An arginine on a strand, close to a loop of alanine and glycine, is the most distinctive residue at this site on an HTH merR-type domain-containing protein from Actinomycetota. Nearby helices mix charged and aliphatic side chains. The binder is a nanobody, numbered sequentially along its chain. All structures and effects here come from computation, and none is confirmed by experiment.

Target sequence, possibly a single domain: MTAPRYVLARRPEMQLDVFARRCGLHPDMVRRLVALGLLACSRDAGGQPMFEPSALATVARIQRLRRGLGLNYAAIGLVLDLLDRIDELESASRRRRTSLWTSTS

Starting nanobody: EVQLQESGGGLVQAGGSLRLSCAASGRTDRIASIGWFRQAPGKEREFVAEIQWFRGSTYYADSVKGRFTISRDNAKNTVYLQMNSLKPEDTAVYYCAAITLESGGWAYWGQGTQVTVSS

Predicted complex (target, then binder):
């Protein structure tokens, strides 16, 4: 615990219009990112998308990949999947090294 | 372009189980998500569960978490809603719905199937 915080449940979710403004995107574009599987969301009782603050960082990453590398959204999806795979493999590699240490005695 | 057909509804005693099916046809290569909604008499339609196509991620309304499971059979373009530990409050018409890559929202709807939970 690095800092005290109130233990009340966080409800940081943003509705589509608010989230889209925070991203600087039209709401239809946010819906498209969700439909393409690039952006995760939860659903409210009416089935409308709700976004946690971490989704802002995901959108920012998508935008940097588009602007910086000129990638279309299909290619961005591939890059995000590859980055997830790298994280998974790095985590597995750390666990294997830990297991080797515990088994050497 | 996407047609959805529900089946599996019926009458069940409280504590019982049912499995609903949603068969998708038409441009099923464009589906991004399939979900279930329900509407009790005199109430607004409410979200129940969703399964996303690309990663298979699932999401549930709080009222059904731990009791309902959504799953997918890719070979048949069919999504299932396994409903366990049913309560009278689960009584409703259940609708299957789809989001496509083009729609961005819940644009395609089935006809609905009645689920009645008696005490």
């Amino acid at each position: 615990m690095t800092a005290p915080r109130y233990v009340l449940a966080r409800r940081p979710e943003m509705q589509l219009d608010v989230f889209a403004r925070r991203c600087g995107l039209h709401p239809d574009m946010v819906r498209r990112l969700v439909a393409l599987g690039l952006l995760a969301c939860s659903r409210d009782a009416g089935g409308q998308p709700m976004f946690e603050p971490s989704a802002l960082a995901t959108v920012a990453r998508i935008q940097r990949l588009r602007r910086g590398l000129g990638l279309n959204y299909a290619a961005i999806g591939l890059v995000l999947d590859l980055l997830d795979r790298i994280d998974e493999l790095e985590s597995a590699s750390r666990r294997r090294r830990t297991s080797l240490w515990t088994s050497t005695s | 372009e996407v047609q959805l057909q529900e089946s599996g509804g019926g009458l069940v005693q409280a504590g019982g189980s049912l499995r609903l099916s949603c068969a998708a046809s038409g441009r099923t290569d464009r589906i991004a998500s399939i979900g279930w909604f329900r509407q009790a008499p005199g109430k607004e339609r409410e979200f129940v569960a969703e399964i996303q196509w690309f990663r298979g991620s699932t999401y549930y309304a709080d009222s059904v978490k731990g009791r309902f499971t959504i799953s997918r059979d890719n070979a048949k373009n069919t999504v299932y809603l396994q409903m366990n530990s049913l309560k009278p409050e689960d009584t409703a018409v259940y609708y299957c719905a789809a989001i496509t890559l083009e729609s961005g929202g819940w644009a395609y709807w089935g006809q609905g199937t009645q689920v009645t939970v008696s005490s």

Each variant is built on, and compared with, the best design so far, called the incumbent. Substitutions always refer to the nanobody.

R55M+T100G is strongly disfavored by the calculation, which finds no reliable binding pose. In CDR2, R55 forms a salt bridge with target D81 that neutral methionine cannot make, while T100 in CDR3 only grazes target A35. The lost charge is the likelier cause, though the two are not separated.

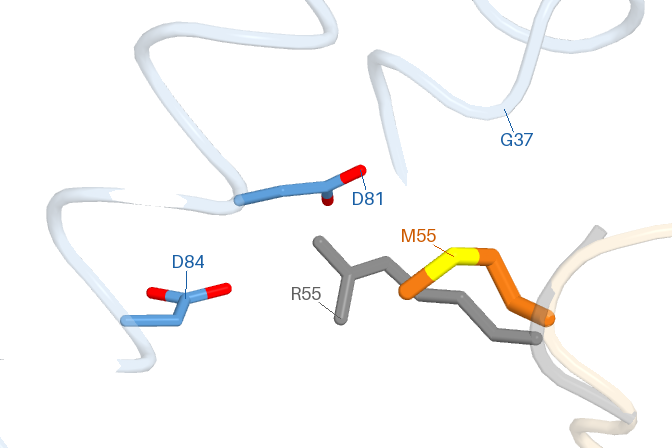
R55M overlaid on the incumbent's pose near target G37, D81 and D84, with the old side chain gray, the new one orange and target residues blue. Throughout, dashed lines are the polar contacts of just the one model drawn; the text follows the consensus of the predictions, so the two can differ.

With A32F+Y59Q, predicted binding is greatly reduced and the pose becomes uncertain. A32 in CDR1 sits against target A35, where a phenyl ring may not fit. Glutamine also removes the CDR2 ring that lies on target S42 and R43.

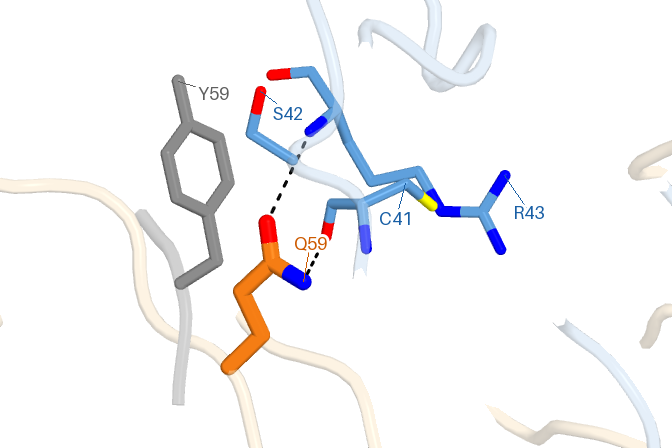
Y59Q beside target C41, S42 and R43.

F54G+T100I comes out far behind in the prediction, without a dependable pose. Glycine gives up the hydrophobic contact between F54 in CDR2 and target L36, and may loosen the loop. T100 has little contact to lose.

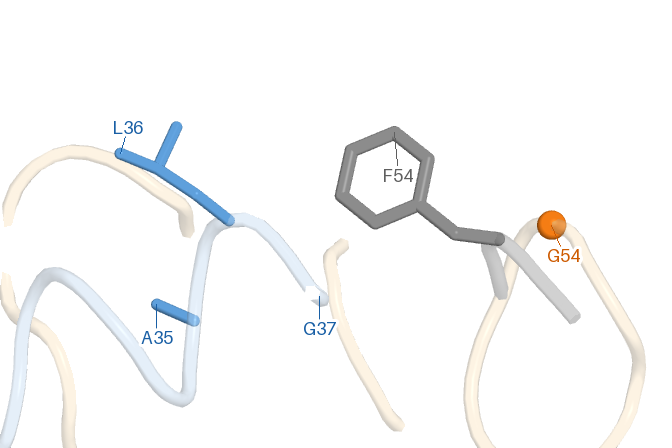
F54G overlaid on the incumbent's pose near target A35, L36 and G37.

For Y59R+W106Y, the predicted effect is strongly negative, and no clear pose emerges. Arginine would put a positive charge beside target R43. W106 in CDR3 lies against target R43 and G47 and hydrogen-bonds to the G47 backbone, an arrangement tyrosine may be unable to copy.

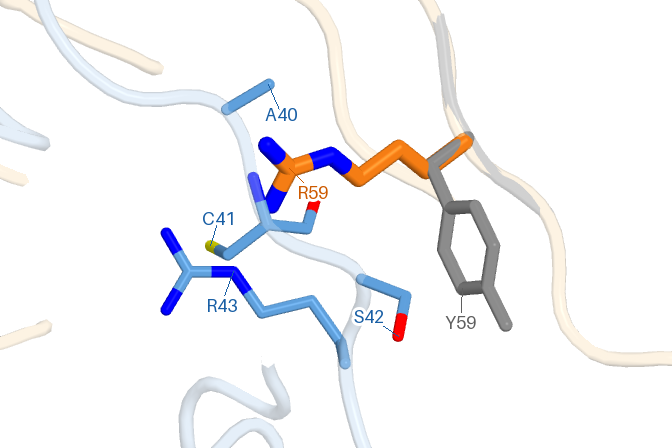
Y59R overlaid on the incumbent's pose near target A40, C41, S42 and R43.

E50Q+F54L+R55T+Y59F is heavily disfavored by the calculation and cannot be placed with confidence. These CDR2 substitutions remove the charges pairing E50 with target R43 and R55 with target D81. That plausibly matters more than the milder changes at 54 and 59.

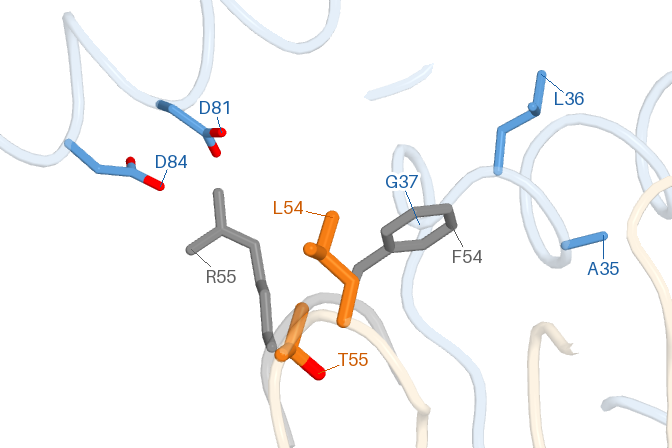
F54L and R55T overlaid on the incumbent's pose near target A35, L36, G37, D81 and D84.

F54I+R55K sharply reduces predicted binding, leaving the pose unresolved. Both substitutions look conservative, but isoleucine changes the shape facing target L36, and lysine may lack the reach and hydrogen-bonding geometry that arginine offers target D81.

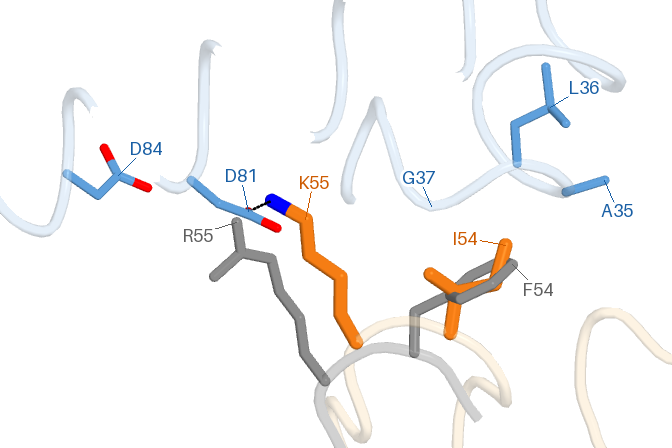
F54I and R55K near target A35, L36, G37, D81 and D84.

I99L+G105R, both in CDR3, is favored by the calculation and becomes the incumbent. I99 only brushes target A35 and R43, whereas leucine settles against A35. G105 hardly reaches target R31; arginine lies along it, despite their like charges, and forms a salt bridge with target D28. These gains apparently outweigh the packing that binder W106 loses on target R43 and G47.

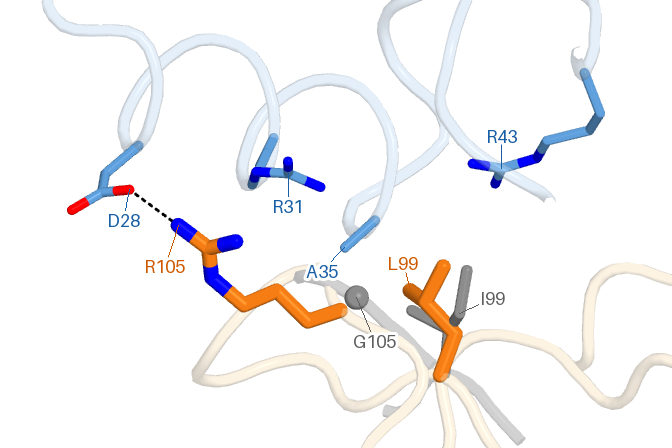
I99L and G105R near target D28, R31, A35 and R43.

E50W+Y59R falls far behind in the prediction, with no trustworthy pose. A bulky ring replaces the acid paired with target R43, and a positive charge replaces the tyrosine beside it. Both could make this surface less welcoming to the target's arginine.

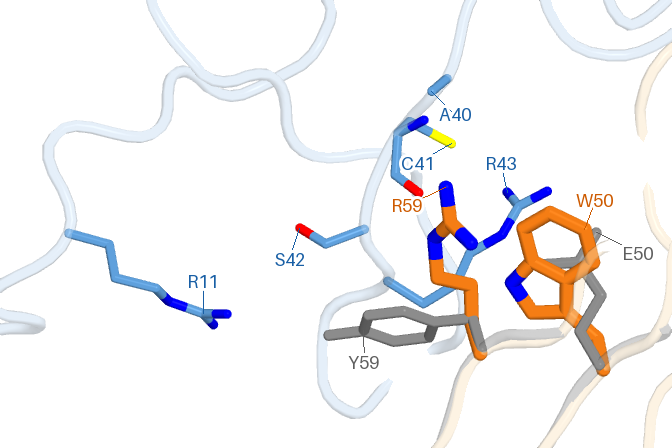
E50W and Y59R overlaid on the incumbent's pose near target R11, A40, C41, S42 and R43.

With Q52N+F54I+T100I+A107D, predicted binding is improved, and all four substitutions are kept. In CDR2, Q52 only skims target V34, while the shorter asparagine hydrogen-bonds to the backbone of target A35. Isoleucine at 54 restores contact with target L36, which F54 no longer holds steadily in the incumbent. I100 and D107 in CDR3 make no steady contact, so the CDR2 pair is the likelier source of the gain. F54I and T100I each appear in an earlier losing variant, which shows how little a combined loss says about one substitution.

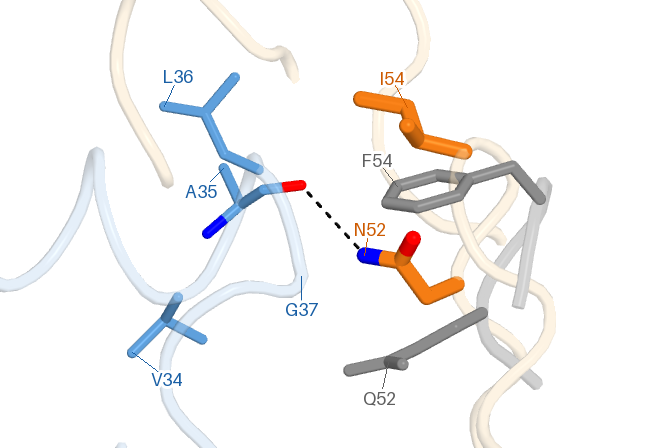
Q52N and F54I near target V34, A35, L36 and G37.

The predicted effect of E50S+W106S is strongly negative, and the model settles on no pose. Serine can supply neither the salt bridge from E50 to target R43 nor the broad ring of W106, which by now rests on R43 again and bonds to the target G47 backbone.

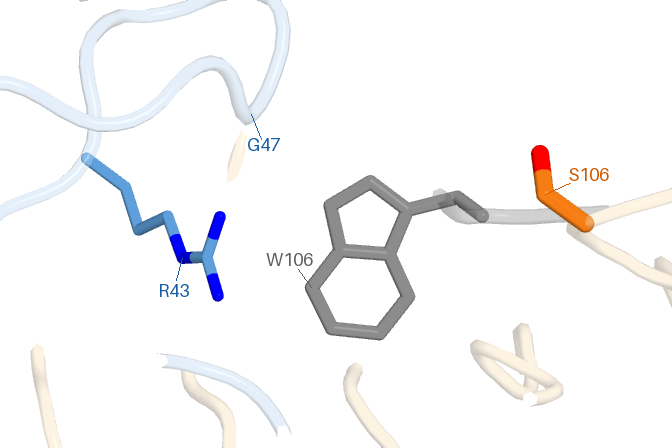
W106S overlaid on the incumbent's pose near target R43 and G47.

W53L+Y59G comes out ahead in the prediction and is carried forward. Position 53 in CDR2 has no steady target contact before or after, and glycine abandons the tyrosine's packing on target S42 and R43. Elsewhere, E50 now lies against target R43 and R55 against target L38, while framework F47 leaves target G47. Removing bulk may let CDR2 sit closer, though the contacts do not show which substitution is responsible.

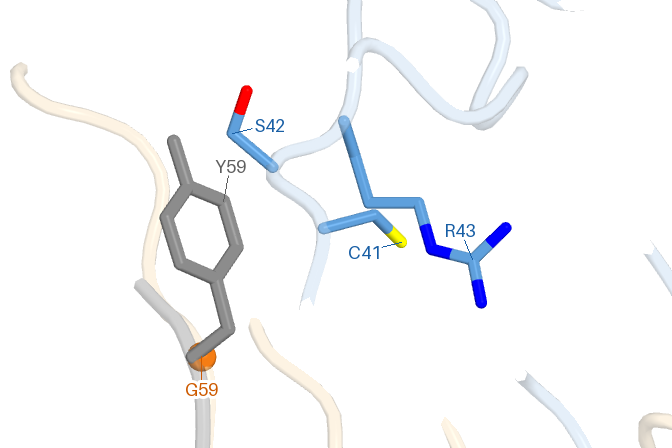
Y59G beside target C41, S42 and R43.

L99Y+G104A is disfavored by the calculation. Tyrosine keeps the contact with target A35, and alanine at 104 in CDR3 presses on target R31, which glycine scarcely touches. However, binder R105 loses both R31 and its salt bridge to target D28, and W106 slips off target R43. The added bulk seems to displace the loop's existing contacts.

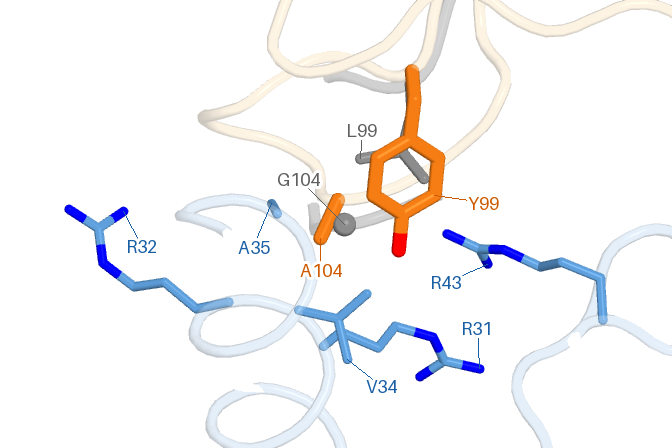
L99Y and G104A near target R31, R32, V34, A35 and R43.

For E50R+L99Y, predicted binding drops steeply and no convincing pose remains. Leucine on target A35 again gives way to tyrosine, but the preceding variant holds a pose with that change. This points to the charge reversal at 50, which would turn attraction to target R43 into repulsion.

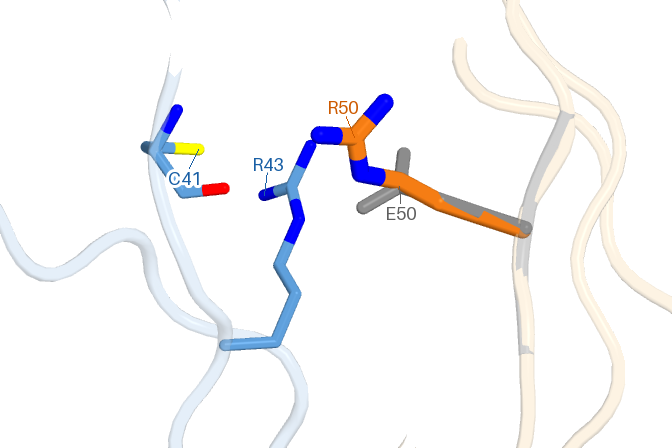
E50R overlaid on the incumbent's pose near target C41 and R43.

A32S+R55L comes out behind in the prediction. Serine preserves the contact with target A35. In the incumbent, R55 lies across target G37, L38 and G77, hydrogen-bonds to the G37 backbone and pairs with D81. Leucine retains only the packing on G37, which probably explains the loss. Binder E50 also stops packing on target R43.

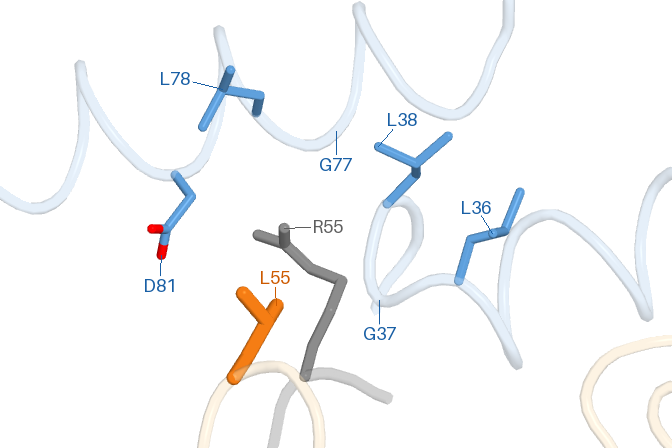
R55L near target L36, G37, L38, G77, L78 and D81.

The predicted effect of L101F+G104D, both in CDR3, is negative. Phenylalanine keeps the leucine's contacts with target A35 and L36 and adds a backbone hydrogen bond to target R32. Aspartate, unlike the glycine it replaces, fits against target R31, R32 and A35 and forms a salt bridge with R32. Binder E50 loses its packing on target R43, but otherwise the contacts leave the decline unexplained.

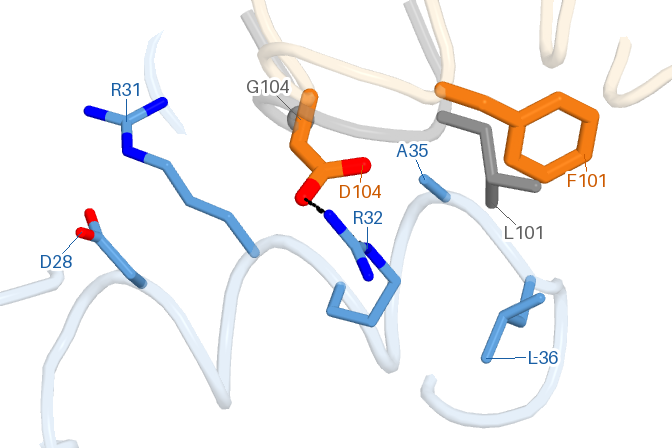
L101F and G104D near target D28, R31, R32, A35 and L36.

A32L+R55F+L99I+L101D is strongly disfavored by the calculation. L32 still meets target A35, but F55 keeps only target G37 from the arginine's network. I99 withdraws from A35, and D101, charged and poorly suited to a nonpolar patch, barely reaches A35 and loses target L36. Binder E50 no longer packs on target R43, and a new salt bridge from binder E102 to target R32 does not compensate.

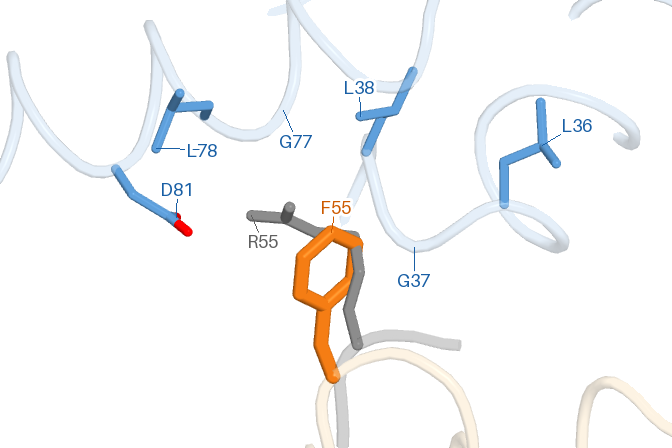
R55F near target L36, G37, L38, G77, L78 and D81.

With A32Q+S103K+G104E+R105G, predicted binding is much reduced and the pose is undetermined. Glutamine may crowd target A35. In CDR3, long charged side chains replace small residues that just graze target R31, and glycine removes the salt bridge from R105 to target D28. Any of these could contribute.

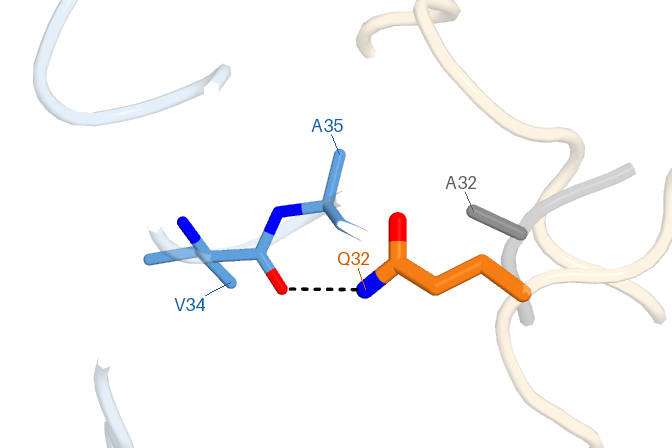
A32Q beside target V34 and A35.

The best design overall carries Q52N+W53L+F54I+Y59G+I99L+T100I+G105R+A107D. It comes out far ahead of the start in the prediction, with a confidently modelled interface.

Final nanobody: EVQLQESGGGLVQAGGSLRLSCAASGRTDRIASIGWFRQAPGKEREFVAEINLIRGSTGYADSVKGRFTISRDNAKNTVYLQMNSLKPEDTAVYYCAALILESGRWDYWGQGTQVTVSS

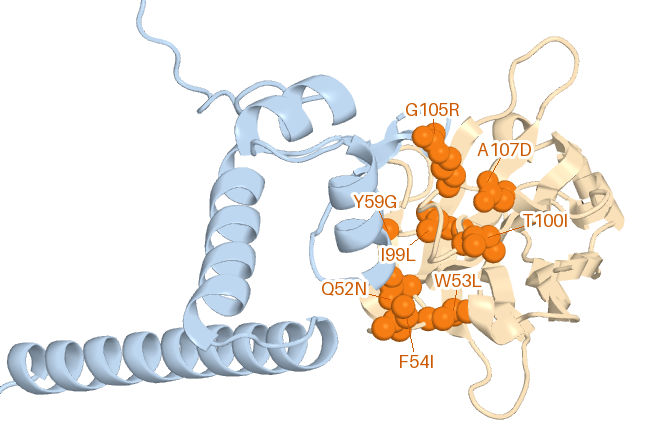
The final complex, with the target pale blue, the nanobody pale orange and side chains that differ from the start as orange spheres.

The predictions favor a binder that places opposite charges around a small hydrophobic patch. Glutamate at 50 pairs with target R43, arginine at 55 reaches target D81 and the G37 backbone, and arginine at 105 meets target D28. Between them, target A35 and L36 take compact aliphatic side chains from binder A32, I54, L99 and L101, while N52 bonds to the A35 backbone. Aromatic residues cover the target's strands and loop: W106 lies on R43 and bonds to G47, framework F37 touches G47, and framework F47 rests on R43 and makes a backbone hydrogen bond with A45. Binder position 59 needs no side chain in this design.

Every variant that replaces binder E50, R55 or W106 is disfavored by the calculation, even with lysine at 55, as is every variant that enlarges A32 or G104. The predictions also argue against positive charge facing target R43 and an acid at 101. Because substitutions always come in groups here, these preferences are inferences, firmest where several variants agree.